# Editing an antibody Fv against a molybdopterin synthase sulfur carrier subunit

The starting design is an antibody Fv that sits across the strands and an adjoining helix of the molybdopterin synthase sulfur carrier subunit from Piscirickettsiaceae.

Target: MLNVLYFASFREVLGQAEEQLAAEYQTVNELLEALAQRGETWQQALRDNQNLQIAVNHDVAQRETTIKAGDEIAFFPPVTGG

Starting design: VH: QVQLQESGPGLVKPSETLSLTCTVSGFSSILAEDHWVRQAPGKGLEWLGVIDFFGSRFYNTPFTSRLTISVDTSKNQFSLKLSSVTAADTAVYYCARVAFSTSSHWGQGTLVTVSS VL: EIVLTQSPDFQSVTPKEKVTITCRASQSVGTTLHWYQQKPDQSPKLLIKHVSTLLSGIPSRFSGSGSGTDFTLTINSLEAEDAATYYCQQTLSTLFTFGQGTKLEIK

Backbone model:
């Protein structure tokens, strides 16, 4: 299982704080494509969002970052004030 | 190690504002979130709300008009204000810093009594 | 709002017996359901995250199961130190909620 976390405006827009998903994805980008299948809100908030920030196991990550069962993936906005 | 401590007045008059501060010491993840939870005497836990690292606030429905959670990052503190209190707001108030999948750190709790 | 309803509210138990506590959610929370223990005059302590994952230092006699709306906390062989109130919590929603609690006392 992957643990997926949504922070700040993503939590508001997507209507949930976290979820667990089967670990069927090799990279964050594959996960984003799967989430995008849920509809336009998910496409616009995550997959198609050029400002999306990503962490895997508390380390800043990229869309190409590999993921595996037991990983925690967080989606959040750019840190304001910087 | 992460430690949390609640502070504030133990007695508040009805109709006034309950104000508490949680002081955090030790290291914490940037993705951790700061929560307030209360427990009326002899009752269960009631989640009040959260402020995330990015400043977004989510309040439990009964409290949306009365509750404010804020943070002072320079002092590593976060605070609770609950306006227009009644005796029903008498409780032990807990602060907590939580990383969803890894850790949960709680203060020891502070009793706030609402009485004339 | 997702309401969590625990059963029973109270149970008087004998050491070494198996104890089962249930939590029912008013709508599906998938597996984003956690269990807390609160001993008298103490802060709550996270025991189990995401239904079945024990936190470090939690004895293996504790276990959790379920998904969707029906969840169970099991203590396989109760110890005297397990006398406490147990709460389920969901974190699927933007608004977190706790169950009303189940108090276990030793006979």
């Amino acid at each position: 299982m992957l643990n997926v976390l949504y922070f700040a405006s993503f939590r508001e827009v997507l209507g949930q704080a976290e979820e667990q998903l089967a670990a069927e994805y090799q990279t964050v980008n594959e996960l984003l494509e799967a989430l995008a299948q849920r509809g336009e809100t998910w496409q616009q908030a995550l997959r198609d969002n050029q400002n999306l920030q990503i962490a895997v196991n508390h380390d800043v990550a990229q869309r190409e970052t590999t993921i595996k069962a037991g990983d925690e993936i967080a989606f959040f906005p750019p840190v304001t004030g910087g | 190690q992460v430690q949390l401590q609640e502070s504030g007045p133990g007695l508040v008059k009805p109709s006034e504002t309950l104000s508490l501060t949680c002081t955090v010491s030790g290291f914490s993840s940037i993705l951790a979130e700061d929560h307030w939870v209360r427990q009326a005497p002899g009752k269960g836990l009631e989640w009040l709300g959260v402020i995330d690292f990015f400043g977004s606030r989510f309040y439990n429905t009964p409290f949306t008009s009365r509750l404010t959670i804020s943070v002072d990052t320079s002092k590593n503190q976060f605070s609770l204000k609950l306006s227009s209190v009644t005796a029903a707001d008498t409780a032990v108030y807990y602060c907590a810093r939580v990383a969803f999948s890894t850790s949960s750190h709680w203060g020891q709790g502070t009793l706030v009594t609402v009485s004339s | 709002e997702i309401v969590l309803t625990q059963s029973p509210d109270f149970q008087s138990v004998t050491p070494k017996e198996k104890v089962t506590i249930t939590c029912r959610a008013s709508q599906s929370v998938g597996t984003t359901l956690h269990w807390y223990q609160q001993k008298p005059d103490q802060s709550p302590k996270l025991l189990i995250k995401h239904v079945s994952t024990l936190l470090s230092g939690i004895p293996s006699r504790f276990s959790g199961s379920g998904s969707g709306t029906d969840f169970t906390l099991t203590i396989n062989s109760l110890e005297a130190e397990d006398a406490a109130t147990y709460y389920c919590q969901q974190t699927l929603s933007t608004l977190f909620t706790f169950g009303q609690g189940t108090k276990l006392e030793i006979k």

Residues are numbered sequentially along each chain, without an antibody numbering scheme. All structures and effects on binding are computed, and none has been tested by experiment.

Heavy-chain Leu31 and Phe54 cover a hydrophobic patch formed by target Phe7 and Phe76. Nearby, heavy-chain Glu33 forms a salt bridge with target Arg11, and heavy-chain Asp52 hydrogen-bonds to the backbone of target Ala8. The light chain lies along target Gly15 to Gln20, with hydrogen bonds converging on target Glu18. Each variant is made from the best design so far, called the incumbent, and compared with it.

## Light-chain Thr32Val and Leu92Tyr

Light-chain Thr32Val in CDR-L1 and Leu92Tyr in CDR-L3 together come out ahead in the prediction. Valine resembles threonine in shape and still rests against target Glu18 and Glu19, while tyrosine keeps the backbone hydrogen bond to target Ala17. Light-chain His50 gains packing against target Glu18, but light-chain His34 and Thr91 lose their hydrogen bonds to it. These contacts do not clearly explain the gain, and neither edit can be credited alone. Both are carried forward.

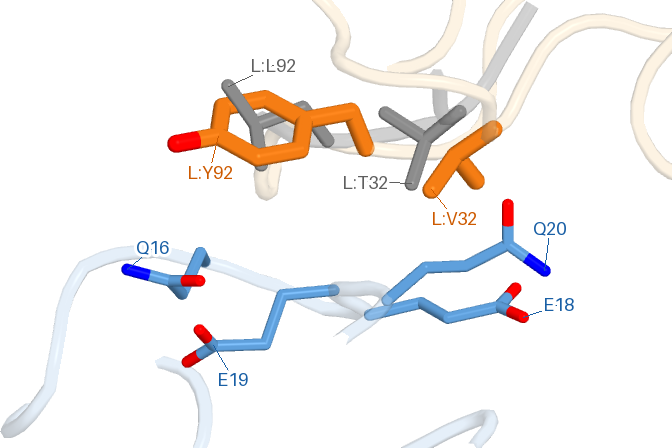
Light-chain Thr32Val and Leu92Tyr near target Gln16, Glu18, Glu19 and Gln20, with old side chains gray, new ones orange and target residues blue. In every panel, a dashed line is a polar contact in that particular model; only those that persist from model to model count as bonds in the text.

## Light-chain Thr31Gln and Ser93Asn

With light-chain Thr31Gln in CDR-L1 and Ser93Asn in CDR-L3, predicted binding is essentially unchanged. Glutamine gives up threonine's hydrogen bond to target Gln20, and asparagine, like serine, only grazes the target. A new hydrogen bond from light-chain Tyr92 to target Gln16 may offset the loss. The incumbent stays.

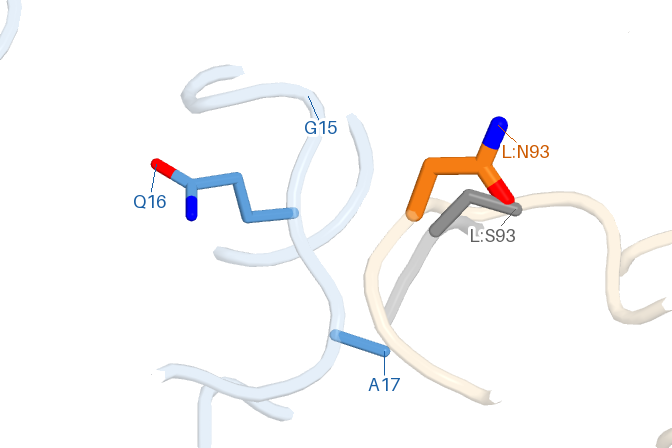
Light-chain Ser93Asn beside target Gly15, Gln16 and Ala17.

## Heavy-chain Leu31His and Glu33Trp

The CDR-H1 pair of heavy-chain Leu31His and Glu33Trp is predicted to be severely damaging. In the incumbent, the leucine contacts target Phe7, His58, Ala74 and Phe76; histidine adds a hydrogen bond to His58 but leaves Ala74 and Phe76. Tryptophan reaches target Leu5 and Ala17 at the cost of the salt bridge to Arg11. Lost hydrophobic cover, lost charge pairing or both could be responsible, and the pair is dropped.

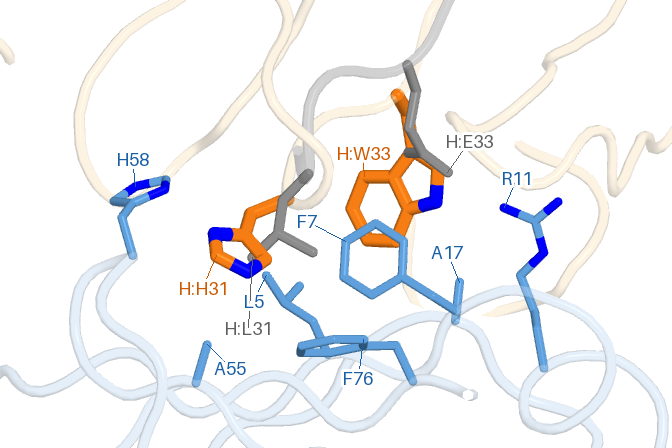
Heavy-chain Leu31His and Glu33Trp among target Leu5, Phe7, Arg11, His58 and Phe76.

## Heavy-chain Phe100Ser and Ser101Asp

Combining heavy-chain Phe100Ser and Ser101Asp in CDR-H3 puts the variant far behind in the prediction. Beforehand, the phenylalanine lies against target Leu5 and the serine hydrogen-bonds to target His58 and Glu72. The variant cannot be placed reliably, so its contacts are unknown. Repulsion between aspartate and target Glu72 is plausible but unproven. Neither edit is kept.

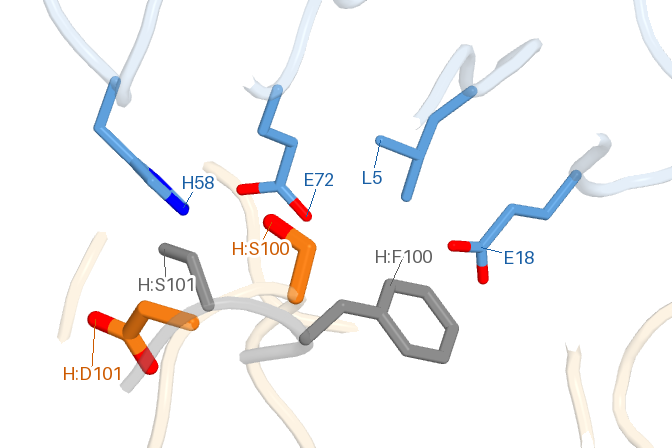
Heavy-chain Phe100Ser and Ser101Asp laid onto the incumbent's pose, near target Leu5, His58 and Glu72.

## Heavy-chain Ser29Tyr

Heavy-chain Ser29Tyr in CDR-H1 is predicted to be tolerated, with no clear gain. Serine only brushes target His58, and tyrosine finds no lasting partner. The larger ring appears to add little at this edge of the interface, and serine remains.

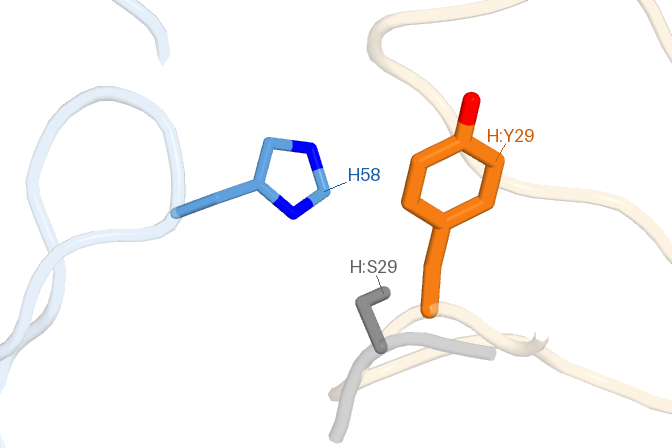
Heavy-chain Ser29Tyr near target His58.

## Heavy-chain Phe58Tyr and Ser101Gly

Predicted binding is greatly reduced by heavy-chain Phe58Tyr in CDR-H2 together with Ser101Gly in CDR-H3. Tyrosine keeps the ring against Arg11 and Glu12 of the target helix and adds hydrogen bonds to Glu12 and the Ala8 backbone. Glycine loses serine's hydrogen bonds to target His58 and Glu72, although light-chain Lys49 gains a salt bridge to Glu72. This variant alone cannot divide the blame, and it is discarded.

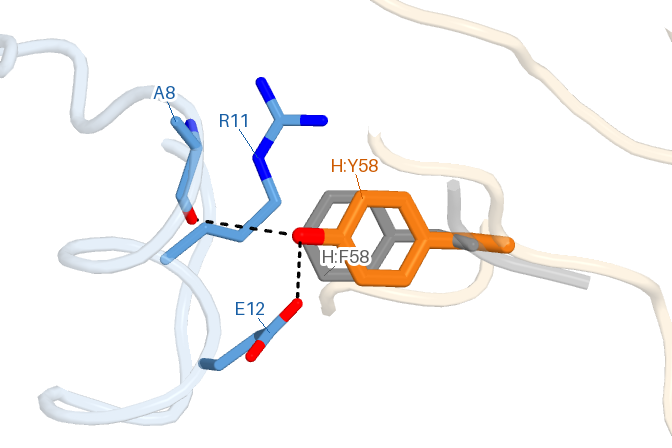
Heavy-chain Phe58Tyr beside target Ala8, Arg11 and Glu12.

## Heavy-chain Leu31Ala and light-chain Val32Lys

Heavy-chain Leu31Ala with light-chain Val32Lys comes out far behind in the prediction. No dependable pose emerges, so any explanation rests on the old contacts. Alanine is probably too short to cover target Phe7 and Phe76 as leucine does. Lysine could complement target Glu18 and Glu19 in charge, yet may fit poorly where compact valine sits. The incumbent stands.

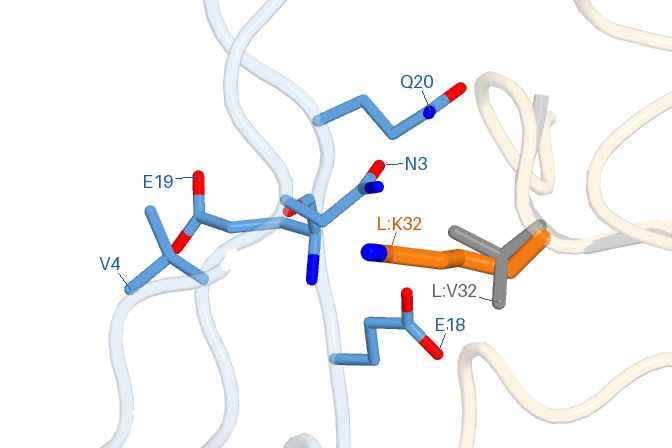
Light-chain Val32Lys laid onto the incumbent's pose, near target Glu18, Glu19 and Gln20.

## Heavy-chain Phe58Tyr

On its own, heavy-chain Phe58Tyr is predicted to be strongly damaging. The ring still meets target Arg11 and Glu12, and the hydroxyl bonds to the target Ala8 backbone. However, despite some gains elsewhere, light-chain Thr94 and Phe96 lose contacts along target Gly15 to Ala17. Accommodating the hydroxyl may disturb that fit, or stripping its water may cost more than the new bond repays. Phenylalanine is retained.

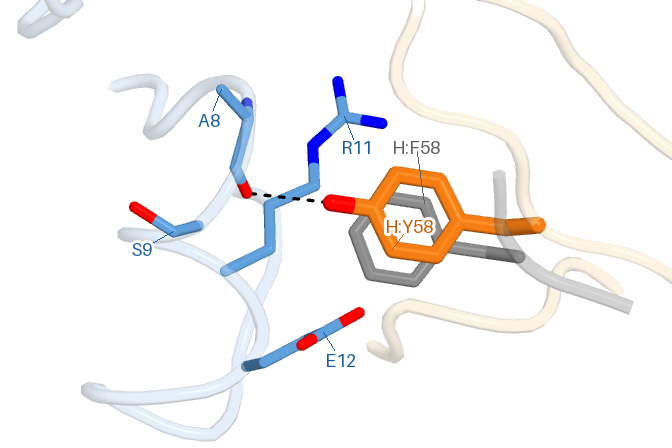
Heavy-chain Phe58Tyr with target Ala8, Ser9, Arg11 and Glu12.

## Heavy-chain Ser56Tyr and light-chain Phe96Tyr

Heavy-chain Ser56Tyr in CDR-H2 and light-chain Phe96Tyr in CDR-L3 leave predicted binding about the same. The first keeps contact with target Ala8 and extends to Ser9. The second stays on target Ala17 and adds packing and a hydrogen bond to Arg11. Heavy-chain Ser101 loses its hydrogen bond to target Glu72, which pairs with light-chain Lys49 instead. Gains and losses may cancel, and the edits are not adopted.

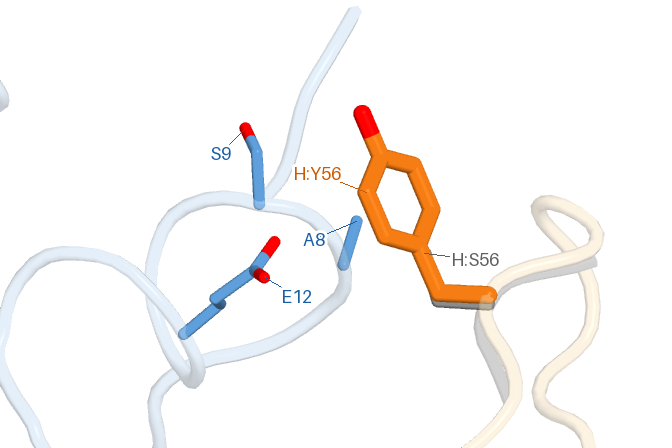
Heavy-chain Ser56Tyr near target Ala8, Ser9 and Glu12.

## Heavy-chain Phe58Leu and light-chain Tyr92Arg

The variant carrying heavy-chain Phe58Leu and light-chain Tyr92Arg falls behind in the prediction. Leucine still touches target Arg11 and Glu12, and arginine extends the backbone pairing from target Ala17 to Glu18. The contacts offer no clear cause, though leucine may match the helix surface less well than a flat ring does. Both edits are set aside.

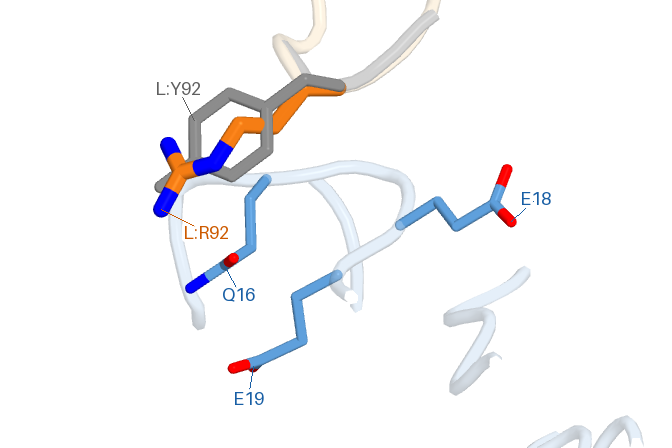
Light-chain Tyr92Arg beside target Gln16, Glu18 and Glu19.

## Heavy-chain Asp52Leu

Heavy-chain Asp52Leu in CDR-H2 sharply reduces predicted binding. Leucine's side chain cannot replace the hydrogen bond to the target Ala8 backbone and makes no stable contact. The pose shifts, and heavy-chain Phe54 and Ser56 also leave target Ala8. This suggests that aspartate positions the surrounding loop, and it stays in the incumbent.

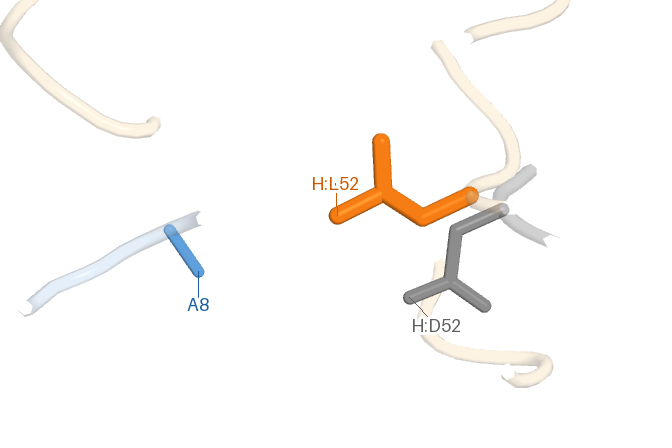
Heavy-chain Asp52Leu near target Ala8, with the old binder laid onto the new pose.

## Heavy-chain Ile30Phe

Heavy-chain Ile30Phe in CDR-H1 is predicted to be advantageous. Isoleucine scarcely reaches target Phe76, whereas phenylalanine settles against it, probably extending the hydrophobic cover of that patch. Heavy-chain Phe100 also gains contact with target Phe7, and the heavy-chain Ser101 backbone bonds to target Glu72. As the only edit, Ile30Phe earns the credit, and the variant becomes the incumbent.

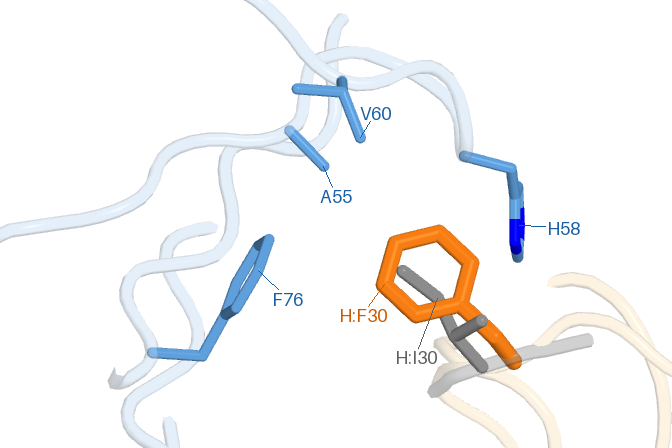
Heavy-chain Ile30Phe among target Ala55, His58, Val60 and Phe76.

## Heavy-chain Asp52Met

With heavy-chain Asp52Met, the variant comes out far behind in the prediction. Methionine loses the bond to the target Ala8 backbone and finds no steady substitute. The pose again shifts, taking heavy-chain Phe30 off target Phe76. A flexible hydrophobic side chain thus fares much like a branched one, which points to the polar contact as the requirement. Aspartate is kept.

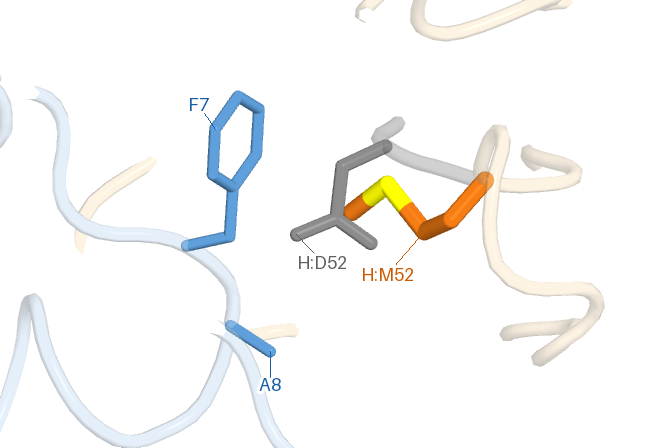
Heavy-chain Asp52Met near target Phe7 and Ala8.

## Heavy-chain Phe58Tyr and Phe100Thr

Predicted binding is reduced when heavy-chain Phe58Tyr accompanies Phe100Thr. Tyrosine again bonds to the target Ala8 backbone, but here loses contact with Glu12. In this incumbent, heavy-chain Phe100 spans target Leu5, Phe7, His58, Glu72 and Ala74, of which threonine retains only His58. Because the tyrosine was already unfavorable alone, the decline need not come from threonine. The pair is rejected.

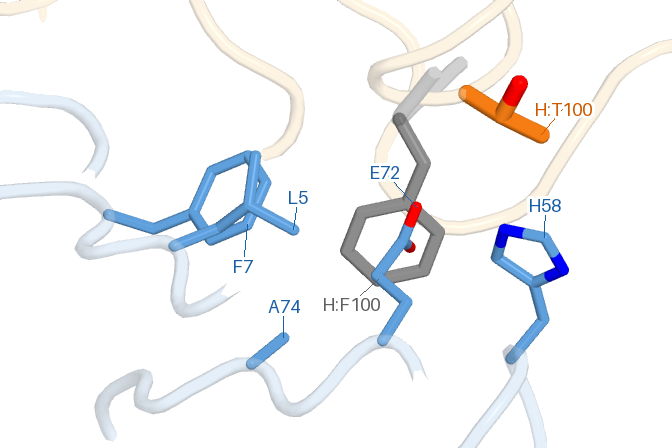
Heavy-chain Phe100Thr among target Leu5, Phe7, His58, Glu72 and Ala74.

## Heavy-chain Phe100Ser and light-chain Tyr92Ser

Heavy-chain Phe100Ser and light-chain Tyr92Ser together improve predicted binding. The heavy-chain serine gives up most of the ring's contacts but stays against target Leu5 and hydrogen-bonds to Glu72. The light-chain serine loses packing on target Gln16 while extending its backbone pairing from Ala17 to Glu18. Arginine made that pairing too, so it does not guarantee a gain, and neither serine can be credited separately. The earlier setback with Phe100Ser may reflect its partner, Ser101Asp, although the incumbent also differed. Both serines are carried forward.

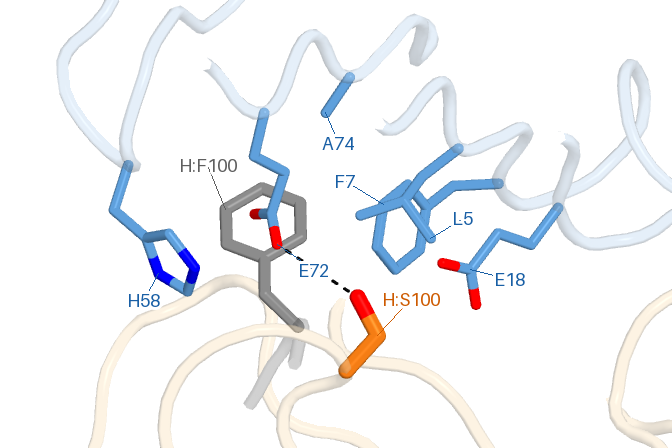
Heavy-chain Phe100Ser among target Leu5, Phe7, His58, Glu72 and Ala74.

## The resulting design and what the target favors

The best design overall carries heavy-chain Ile30Phe and Phe100Ser with light-chain Thr32Val and Leu92Ser. It comes out far ahead of the starting design in the prediction, and its interface is modeled with confidence.

Final design: VH: QVQLQESGPGLVKPSETLSLTCTVSGFSSFLAEDHWVRQAPGKGLEWLGVIDFFGSRFYNTPFTSRLTISVDTSKNQFSLKLSSVTAADTAVYYCARVASSTSSHWGQGTLVTVSS VL: EIVLTQSPDFQSVTPKEKVTITCRASQSVGTVLHWYQQKPDQSPKLLIKHVSTLLSGIPSRFSGSGSGTDFTLTINSLEAEDAATYYCQQTSSTLFTFGQGTKLEIK

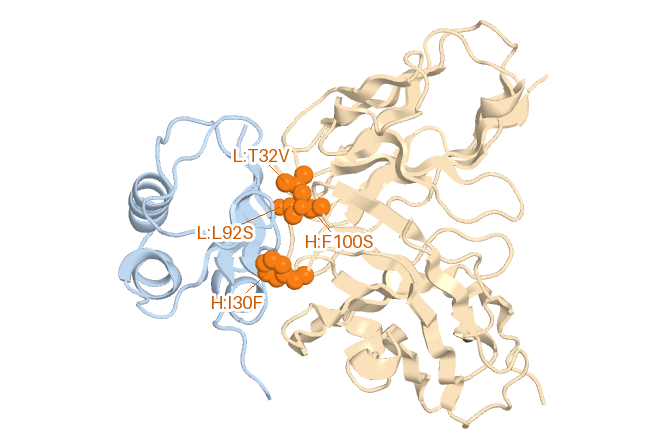
The final complex, with the target pale blue, the binder pale orange and side chains that differ from the start as orange spheres.

The predictions favor hydrophobic cover over target Phe7, Phe76 and Val79, supplied by heavy-chain Phe30, Leu31, Phe53 and Phe54, and a plain phenyl ring at heavy-chain 58 against the target helix. Around this core they favor precisely placed polar groups. Heavy-chain Asp52 at the target Ala8 backbone has the clearest support. Heavy-chain Glu33 at target Arg11, and heavy-chain Ser100 and Ser101 at target Glu72, are supported only by paired edits.

Along target Ala17 to Glu19, the favored light chain has a compact valine at 32, a hydrogen-bonding histidine at 50 and backbone pairing at 92, where serine suffices.

The predictions argue most directly against hydrophobic replacements at heavy-chain 52 and tyrosine at heavy-chain 58. Less certainly, they disfavor histidine or alanine at heavy-chain 31, tryptophan at 33, leucine at 58, aspartate or glycine at 101, and lysine at light-chain 32.